# Editing a minibinder against L-fucose mutarotase

A phenylalanine projects from a helix of *Jannaschia* L-fucose mutarotase, with a tyrosine and positively charged residues close by. That helix and its neighboring strands and loops formed the site for a 65-residue minibinder. Every structure and binding outcome here was computed, and nothing was measured.

Target sequence: MLIGLHPALNADVLHALRAMGHGDTLVLVDTNFPADSTGRRTTYGRSLSMENVDTRDAMDAILSLFPLDSFTDDFAATMAVVGDAATVPQVHLDAKAALEAVGETRRVPAVERFAFYKLSKAAYVIIQTGERRPYGNVMLRKGIVGPDGRAG

Starting binder: GASVAAIRAELIRILRQRGATTWFDRQLLESLENATEEELEEDERIMARWDAYYEEAEGKSSSSQ

Backbone model:
């Protein structure tokens, strides 16, 4: 454990977050997502785990040090409810609340499941949380850190 | 449902017609266009298993009848 880091940020997750470049995506996924098979296709080459936290806690941990992309408005997405894209499950509201807690208010669209799955395979890394609710799947795109050490 | 090949073709058609104007759209189109036959076969297996899970979770009495 290190001083000053959220306790859910394990060594593998920290390695991945630091290694990601501007525009790379990470995908947080729930316990039922096909994380192992999709993770083998990502740039990182395997899925990582944050199994002791739910979606909200994982988001809080990552957003404590992860800059969000500001080059386009589509910096994040959730996975739409299968057969009912208008439904917003509580887990999506939890993810939105985590973003709002760091001052991020831009729209987070829900993406159809097959499209979300294909985007997940093209991501830098997939991180599986301990989230047991369905639809606990959120992708985030990395931004930049300016010379002052702040998100640009 | 629809096969992965059919879903892929329809998504490519929509993205080309509408234009891939967002970063996610461009990433998705590239992924779909560059998929190998082996990747599409893997996608079919994964999606079929995942579809069965959602059909059971969301309303298995209607989907299993």
């Amino acid at each position: 454990m290190l001083i000053g880091l959220h306790p859910a940020l394990n060594a593998d997750v920290l390695h991945a977050l630091r290694a990601m470049g501007h525009g790379d995506t990470l995908v947080l996924v729930d316990t039922n997502f096909p994380a192992d098979s999709t993770g083998r296709r990502t740039t990182y080459g395997r899925s990582l785990s944050m199994e002791n936290v739910d979606t909200r806690d994982a988001m809080d941990a990552i957003l404590s040090l992860f800059p969000l992309d500001s080059f386009t408005d589509d910096f994040a997405a959730t996975m739409a409810v299968v057969g009912d894209a208008a439904t917003v499950p509580q887990v999506h509201l939890d993810a939105k609340a985590a973003l709002e807690a760091v001052g991020e208010t831009r729209r987070v669209p829900a993406v159809e499941r097959f499209a979300f799955y294909k985007l997940s395979k093209a991501a830098y890394v997939i991180i599986q949380t301990g989230e047991r609710r369905p639809y606990g799947n959120v992708m985030l795109r990395k931004g930049i850190v300016g010379p002052d050490g702040r998100a640009g | 449902g629809a096969s992965v090949a059919a879903i892929r073709a329809e998504l490519i058609r929509i993205l080309r017609q509408r234009g891939a104007t967002t970063w996610f759209d461009r990433q998705l189109l590239e992924s779909l266009e560059n998929a190998t036959e082996e990747e599409l076969e893997e996608d079919e297996r994964i999606m079929a298993r995942w579809d069965a899970y959602y059909e059971e979770a969301e309303g298995k009495s209607s989907s299993s009848q």

The binder's first helix began against target Phe114, its second reached from target Asp74 to Lys118, and its third ran past target Tyr117 toward Tyr135. In each trial, a script edited the best binder so far, the incumbent.

## Trial 1: Phe24→Trp/Lys60→Arg

Phe24→Trp/Lys60→Arg versus the starting incumbent: predicted stronger, and carried forward. In the second helix, Phe24 had rested against target Asp74, Ala76, Leu119 and Met139. Tryptophan lost a backbone hydrogen bond to Asp74 but extended the packing to target Thr25, Ala77 and Arg141. Position 60 had no lasting contact either way, so the broader ring's coverage of the strands was the likelier cause, though it was not tested alone.

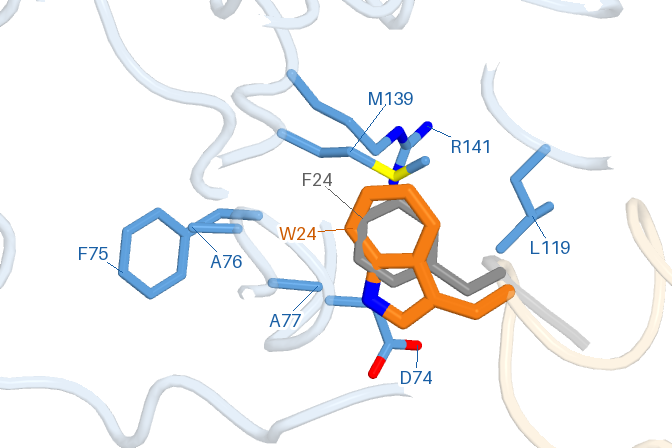
Phe24→Trp near target Asp74, Leu119 and Arg141, with the old side chain gray, the new one orange and target residues blue. Throughout, dashed lines are the polar contacts of just the one model drawn; the discussion ignores those that don't recur across predictions.

## Trial 2: Ala35→Leu/Asp43→Glu

With Ala35→Leu/Asp43→Glu, the predicted result was a large loss of binding. Ala35, in a loop, had only grazed target Lys118. Asp43, in the third helix, had hydrogen-bonded to target Tyr117 and formed salt bridges with Lys118 and Lys121. A longer acid may have fitted that network poorly, but the variant could not be placed reliably.

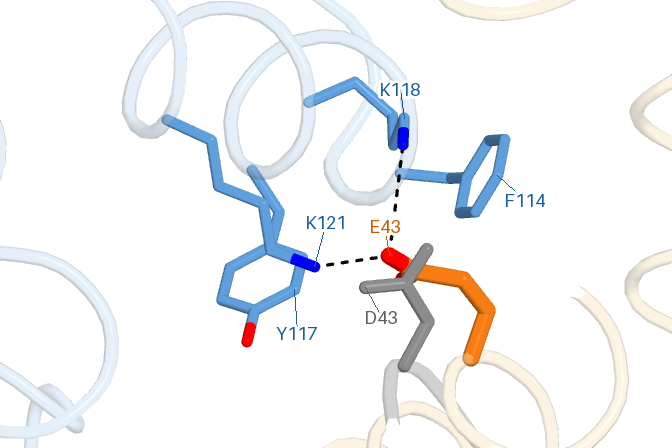
Asp43→Glu beside target Tyr117, Lys118 and Lys121.

## Trial 3: Trp23→His/Ser31→Tyr

After Trp23→His/Ser31→Tyr, predicted binding was poorer. Histidine kept the backbone hydrogen bond to target Asp74 and the contact with Arg141, but lost tryptophan's packing against Asp74. Further along the second helix, Tyr31 reached target Ala122, where serine had merely brushed Lys118. The smaller ring at 23 may have cost more than the tyrosine added.

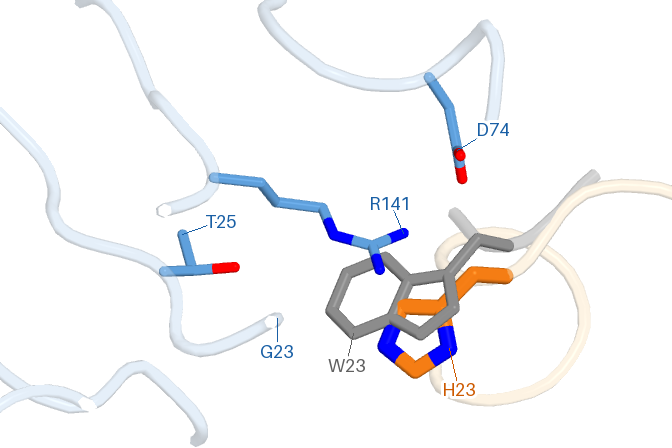
Trp23→His near target Asp74 and Arg141.

## Trial 4: Arg8→Trp/Leu28→Met/Glu42→Trp

For Arg8→Trp/Leu28→Met/Glu42→Trp, the computed verdict was severe impairment. No dependable arrangement emerged. Binder Arg8 had skimmed target Phe114, Leu28 had lain against Ala115, and Glu42 had paired with Arg41 and Lys121. Tryptophan cannot replace those salt bridges, although any of the edits could have contributed.

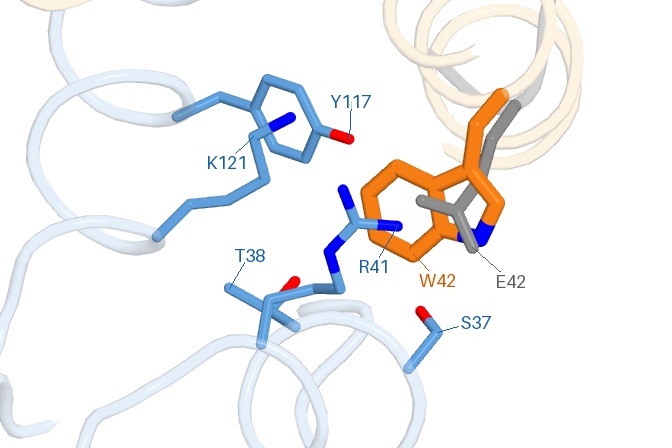
Glu42→Trp near target Arg41 and Lys121.

## Trial 5: Leu28→Met/Asp43→Leu

Leu28→Met/Asp43→Leu appeared highly unfavorable to modelled binding. The binder's position was again uncertain. Leucine at 43 could neither hydrogen-bond to target Tyr117 nor balance the nearby lysines, while Met28 replaced a branched side chain with a more flexible one beside target Ala115.

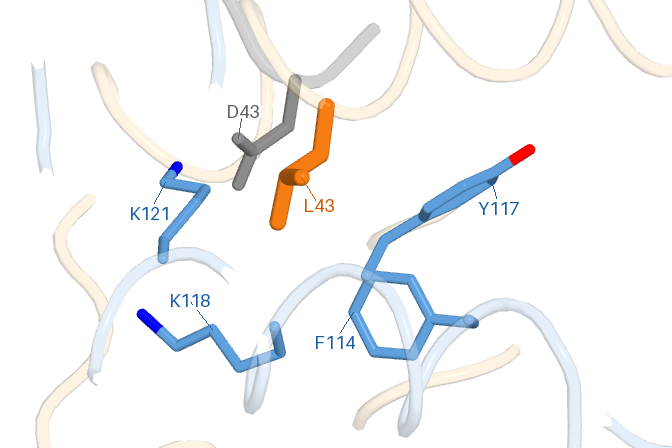
Asp43→Leu beside target Tyr117, Lys118 and Lys121.

## Trial 6: Gln27→Tyr/Glu58→Arg

Gln27→Tyr/Glu58→Arg versus the incumbent: predicted weaker. Tyr27 settled against target Ala122, where glutamine had only grazed Leu119. Late in the third helix, position 58 traded a faint contact with target Tyr135 for one with Val82. Indirect losses may have mattered more: binder Leu11 shifted from target Phe114 to Ala115, and binder Glu42 let go of target Lys121.

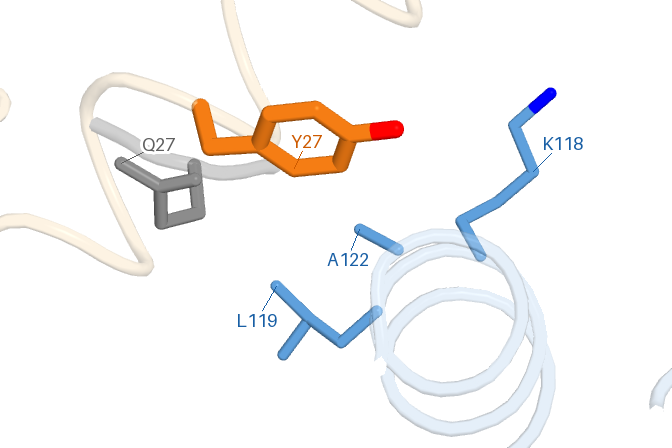
Gln27→Tyr near target Leu119 and Ala122.

## Trial 7: Val4→Glu/Trp24→Asn

Taking on Val4→Glu/Trp24→Asn brought a steep loss of predicted binding. Glu4, in the first helix, stayed against target Phe114 and added a salt bridge with Arg113. Asn24 hydrogen-bonded to target Asp74 and Arg141 but abandoned Thr25, Ala76, Ala77 and Met139. New polar bonds apparently could not replace broad ring coverage, consistent with the move from phenylalanine to tryptophan.

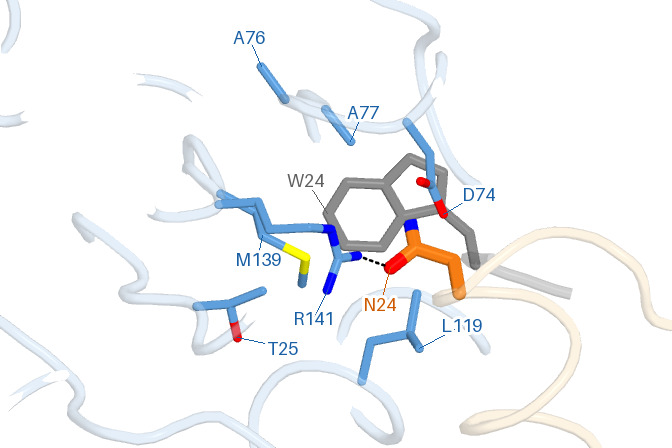
Trp24→Asn among target Asp74, Ala76, Met139 and Arg141.

## Trial 8: Glu42→Arg/Ile46→Gln/Asp51→Glu

With Glu42→Arg/Ile46→Gln/Asp51→Glu, binding was expected to be far poorer. The prediction gave no trustworthy placement, leaving only chemical inference about these third-helix edits. Arg42 put positive charge where glutamate had paired with target Arg41 and Lys121. Gln46 put a polar group where isoleucine had nestled against target Pro34, Ser37 and Tyr117. Glu51 lengthened the acid that had engaged target Arg113.

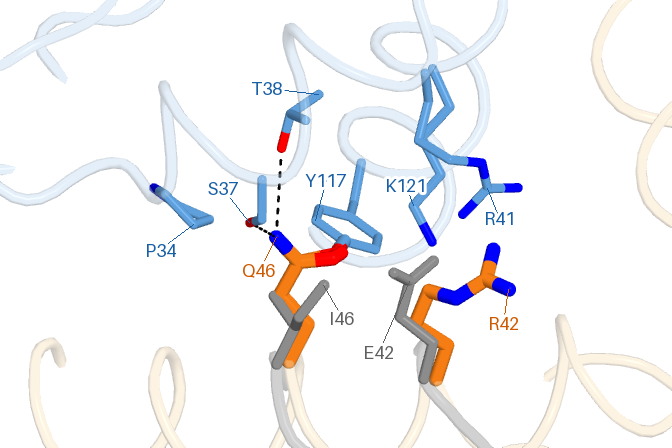
Ile46→Gln and Glu42→Arg near target Pro34, Arg41, Tyr117 and Lys121.

## Trial 9: Ala35→Thr/Tyr54→Leu

For Ala35→Thr/Tyr54→Leu, the computed verdict was improvement, making this the incumbent. Threonine turned the loop's glancing contact with target Lys118 into a hydrogen bond. In the third helix, Leu54 kept tyrosine's contact with target Tyr135 but, in this model, not those with Met79 and Arg113. The new bond, a more compact side chain at 54, or both may have helped.

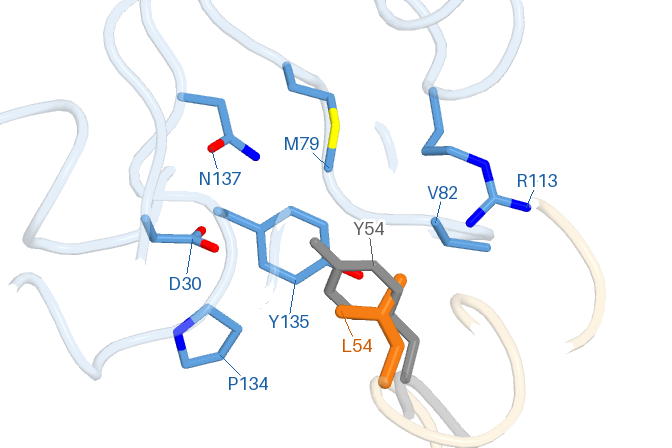
Tyr54→Leu near target Met79, Arg113 and Tyr135.

## Trial 10: Thr35→Ile/Ile46→Val

Thr35→Ile/Ile46→Val seemed unfavorable to predicted binding. Isoleucine has no hydroxyl, and the hydrogen bond to target Lys118 disappeared. Val46 still met target Pro34 and Tyr117, so the loop edit offered the more visible explanation, although binder Leu11 also slipped off target Phe114.

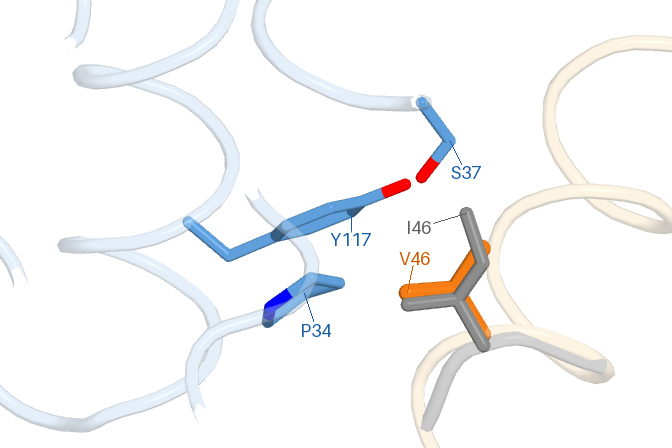
Ile46→Val near target Pro34, Ser37 and Tyr117.

## Trial 11: Thr22→Tyr/Thr35→Ile

Thr22→Tyr/Thr35→Ile versus the incumbent: predicted weaker. Tyr22, just before the second helix, kept threonine's contact with target Asp74 and added Pro109, but binder Trp24 lost target Ala76 and Arg141. Ile35 again gave up the bond to target Lys118, strengthening the case for a hydroxyl there.

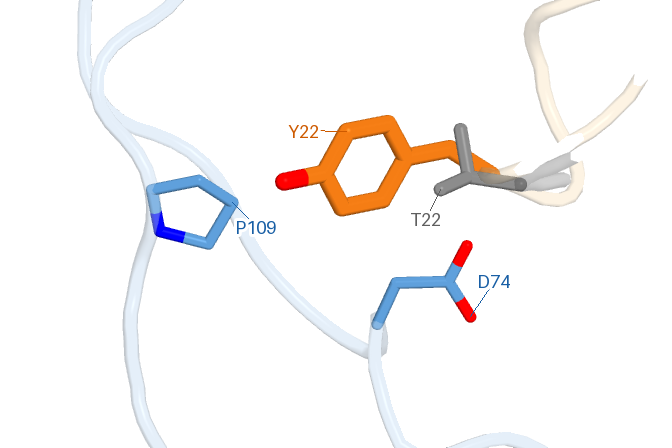
Thr22→Tyr near target Asp74 and Pro109.

## Trial 12: Met47→Phe/Glu58→Leu

Met47→Phe/Glu58→Leu produced essentially no change in predicted binding, and the incumbent stayed. Phe47 lay against target Arg113, Phe114 and Tyr117 just as methionine had, suggesting that either hydrophobic side chain could serve. Leu58 exchanged a hydrogen bond to target Tyr135 for contact with Val81.

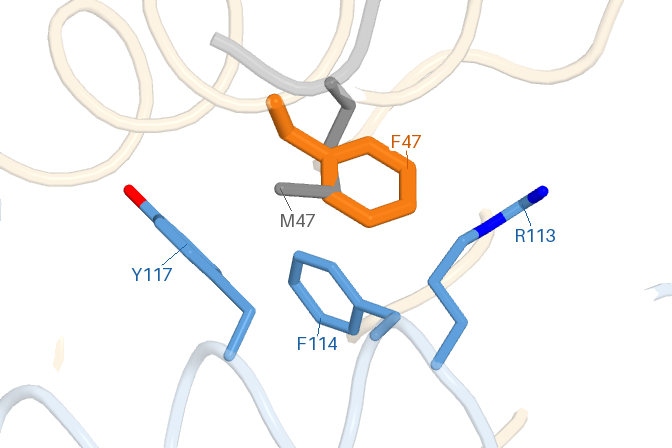
Met47→Phe against target Arg113, Phe114 and Tyr117.

## Trial 13: Leu32→Glu/Asp43→Glu

After Leu32→Glu/Asp43→Glu, predicted binding was much poorer. In the second helix, Glu32 replaced leucine's packing against target Lys118 with a salt bridge. Glu43 retained the bridges to target Lys118 and Lys121 but lost the hydrogen bond to Tyr117. Charge pairing evidently was not enough; aspartate's shorter reach and leucine's nonpolar surface may both have mattered.

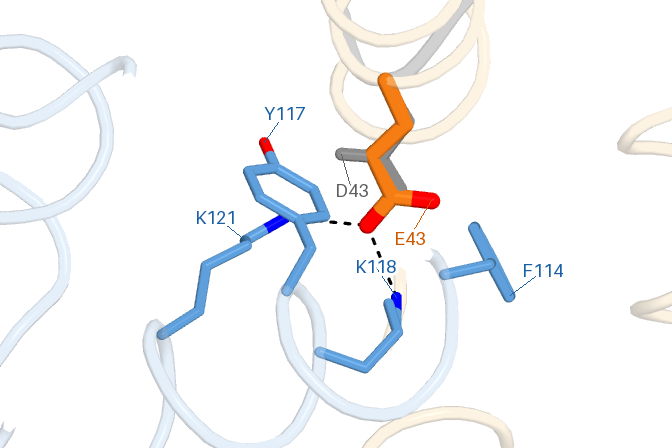
Asp43→Glu among target Tyr117, Lys118 and Lys121.

## Trial 14: Leu28→Ser/Asp51→Tyr

The modelled verdict on Leu28→Ser/Asp51→Tyr was heavy impairment. Serine hardly reached target Ala115 and Leu119, the nonpolar patch leucine had covered. Tyr51 leaned on target Val82 and Arg113 but forfeited the salt bridge to that arginine. Binder Asp43 also lost its hydrogen bond to target Tyr117, suggesting a wider disturbance.

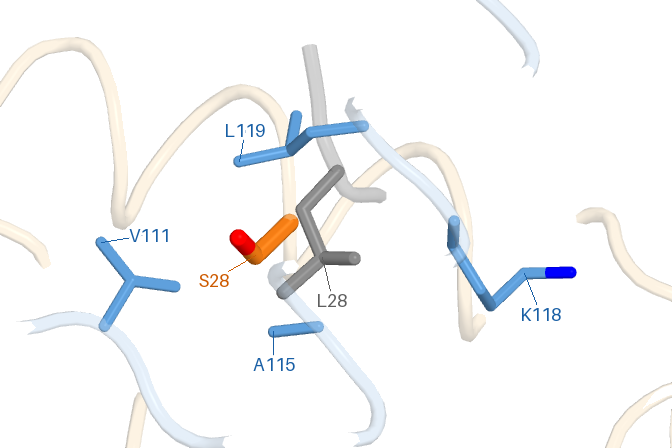
Leu28→Ser near target Ala115 and Leu119.

## Trial 15: Ile7→Met/Leu28→Phe/Asp43→Asn

Ile7→Met/Leu28→Phe/Asp43→Asn looked strongly unfavorable to predicted binding. No credible docking resulted. Met7 altered a contact with target Phe114, Phe28 added bulk where leucine had fitted against target Ala115 and Leu119, and Asn43 removed the charge facing the target's lysines. Their separate effects remained unknown.

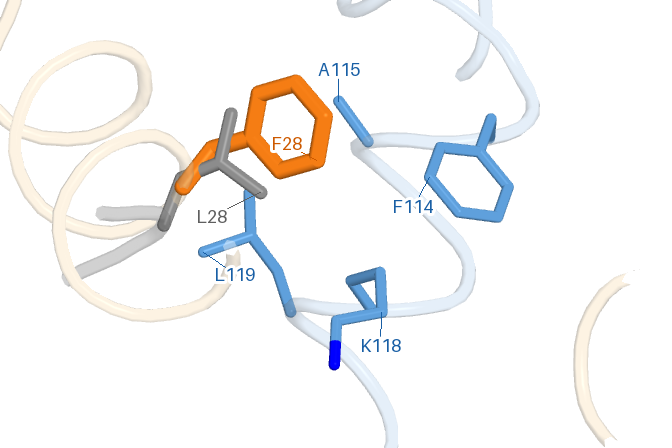
Leu28→Phe near target Ala115, Lys118 and Leu119.

## Trial 16: Ile7→Ser/Glu41→Ala/Trp50→Leu

Ile7→Ser/Glu41→Ala/Trp50→Leu versus the incumbent: predicted stronger, and carried forward. Ser7 still touched target Phe114, which binder Arg8 and Leu32 now also contacted. Position 41 had no persistent contact before or after. Leu50 kept target Phe33 and Pro34 while giving up tryptophan's reach to Met79, Arg113 and Tyr117, and binder Glu42 regained its bridge to target Lys121. Smaller side chains may have let the helices seat better, though no edit was isolated.

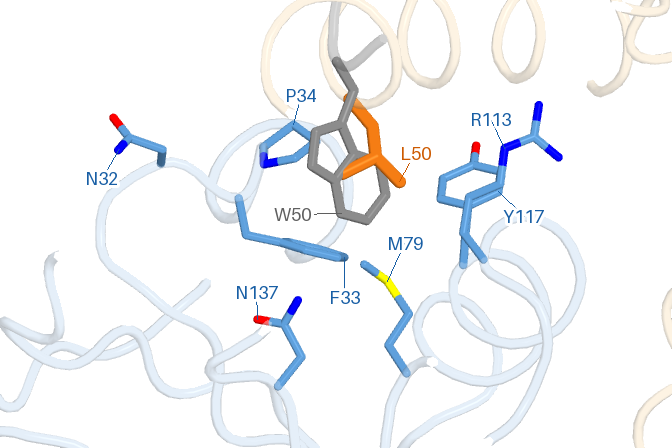
Trp50→Leu near target Phe33, Pro34 and Met79.

## Trial 17: Ile46→Val/Leu54→Phe

With Ile46→Val/Leu54→Phe, the result was a large loss of computed binding. Val46 no longer reached target Ser37. Leu54 had by now been touching target Met79, Arg113 and Tyr135; phenylalanine kept these and added Val82, but binder Leu50 lost target Phe33 and binder Tyr53 lost its packing against target Asp30. The ring may have displaced the helix, although these modest changes did not fully explain the drop.

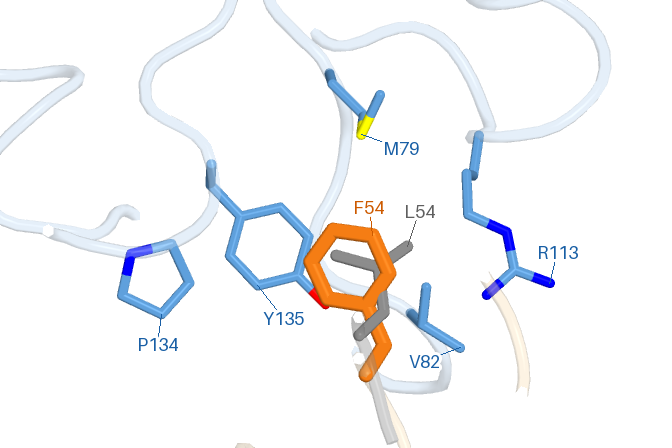
Leu54→Phe among target Met79, Val82, Arg113 and Tyr135.

## Trial 18: Leu50→Phe/Leu54→Lys

After Leu50→Phe/Leu54→Lys, binding was predicted to be far poorer. Phe50 kept target Phe33 and Pro34 and took over Met79 and Arg113, while Lys54 retained only Tyr135. Binder Tyr53 lost its packing against target Asp30 and Pro134. Renewed bulk at 50, or positive charge near target Arg113, may have unsettled this end of the helix.

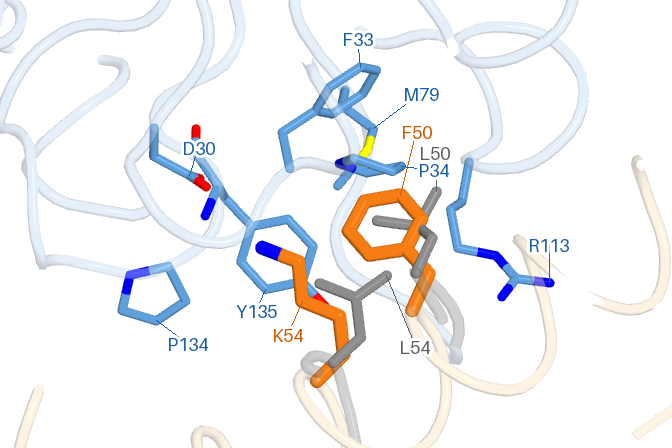
Leu50→Phe and Leu54→Lys near target Phe33, Met79, Arg113 and Tyr135.

## The final design

The best design came from trial 16 and carried Ile7→Ser/Phe24→Trp/Ala35→Thr/Glu41→Ala/Trp50→Leu/Tyr54→Leu/Lys60→Arg. It was predicted to bind far better than the start, with a confidently modelled interface.

Final binder: GASVAASRAELIRILRQRGATTWWDRQLLESLENTTEEELAEDERIMARLDAYLEEAEGRSSSSQ

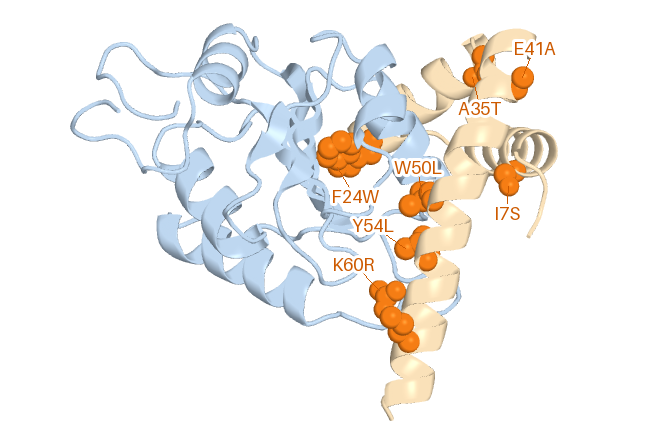
The final complex, with the target pale blue, the binder pale orange and side chains that differ from the start as orange spheres.

## What this target wants

Because edits came in groups, each preference is an inference. The predictions favored broad aromatic rings at binder positions 23 and 24, near target Asp74 and Arg141. Along the target's helix, they favored Leu28 against Ala115 and Leu119, Leu32 against Phe114 and Lys118, and methionine or phenylalanine at 47. Binder positions 4, 7, 8 and 11 also gathered around target Phe114.

The favored polar contacts were binder Asp43 with target Tyr117, Lys118 and Lys121, binder Glu42 with target Arg41 and Lys121, binder Asp51 with target Arg113, and a hydroxyl at 35 for target Lys118. Near the target's loops, medium-sized aliphatic side chains fared best: Ile46, Leu50 and Leu54.

The predictions argued against replacing binder Asp43 or Leu28, even conservatively, since every variant that did so fell sharply. They also discouraged removing the acids at 42 and 51, trading nonpolar packing for polar bonds at 24 or 32, and putting rings at 50 or 54 or lysine at 54, where a longer reach did not bring better predicted binding.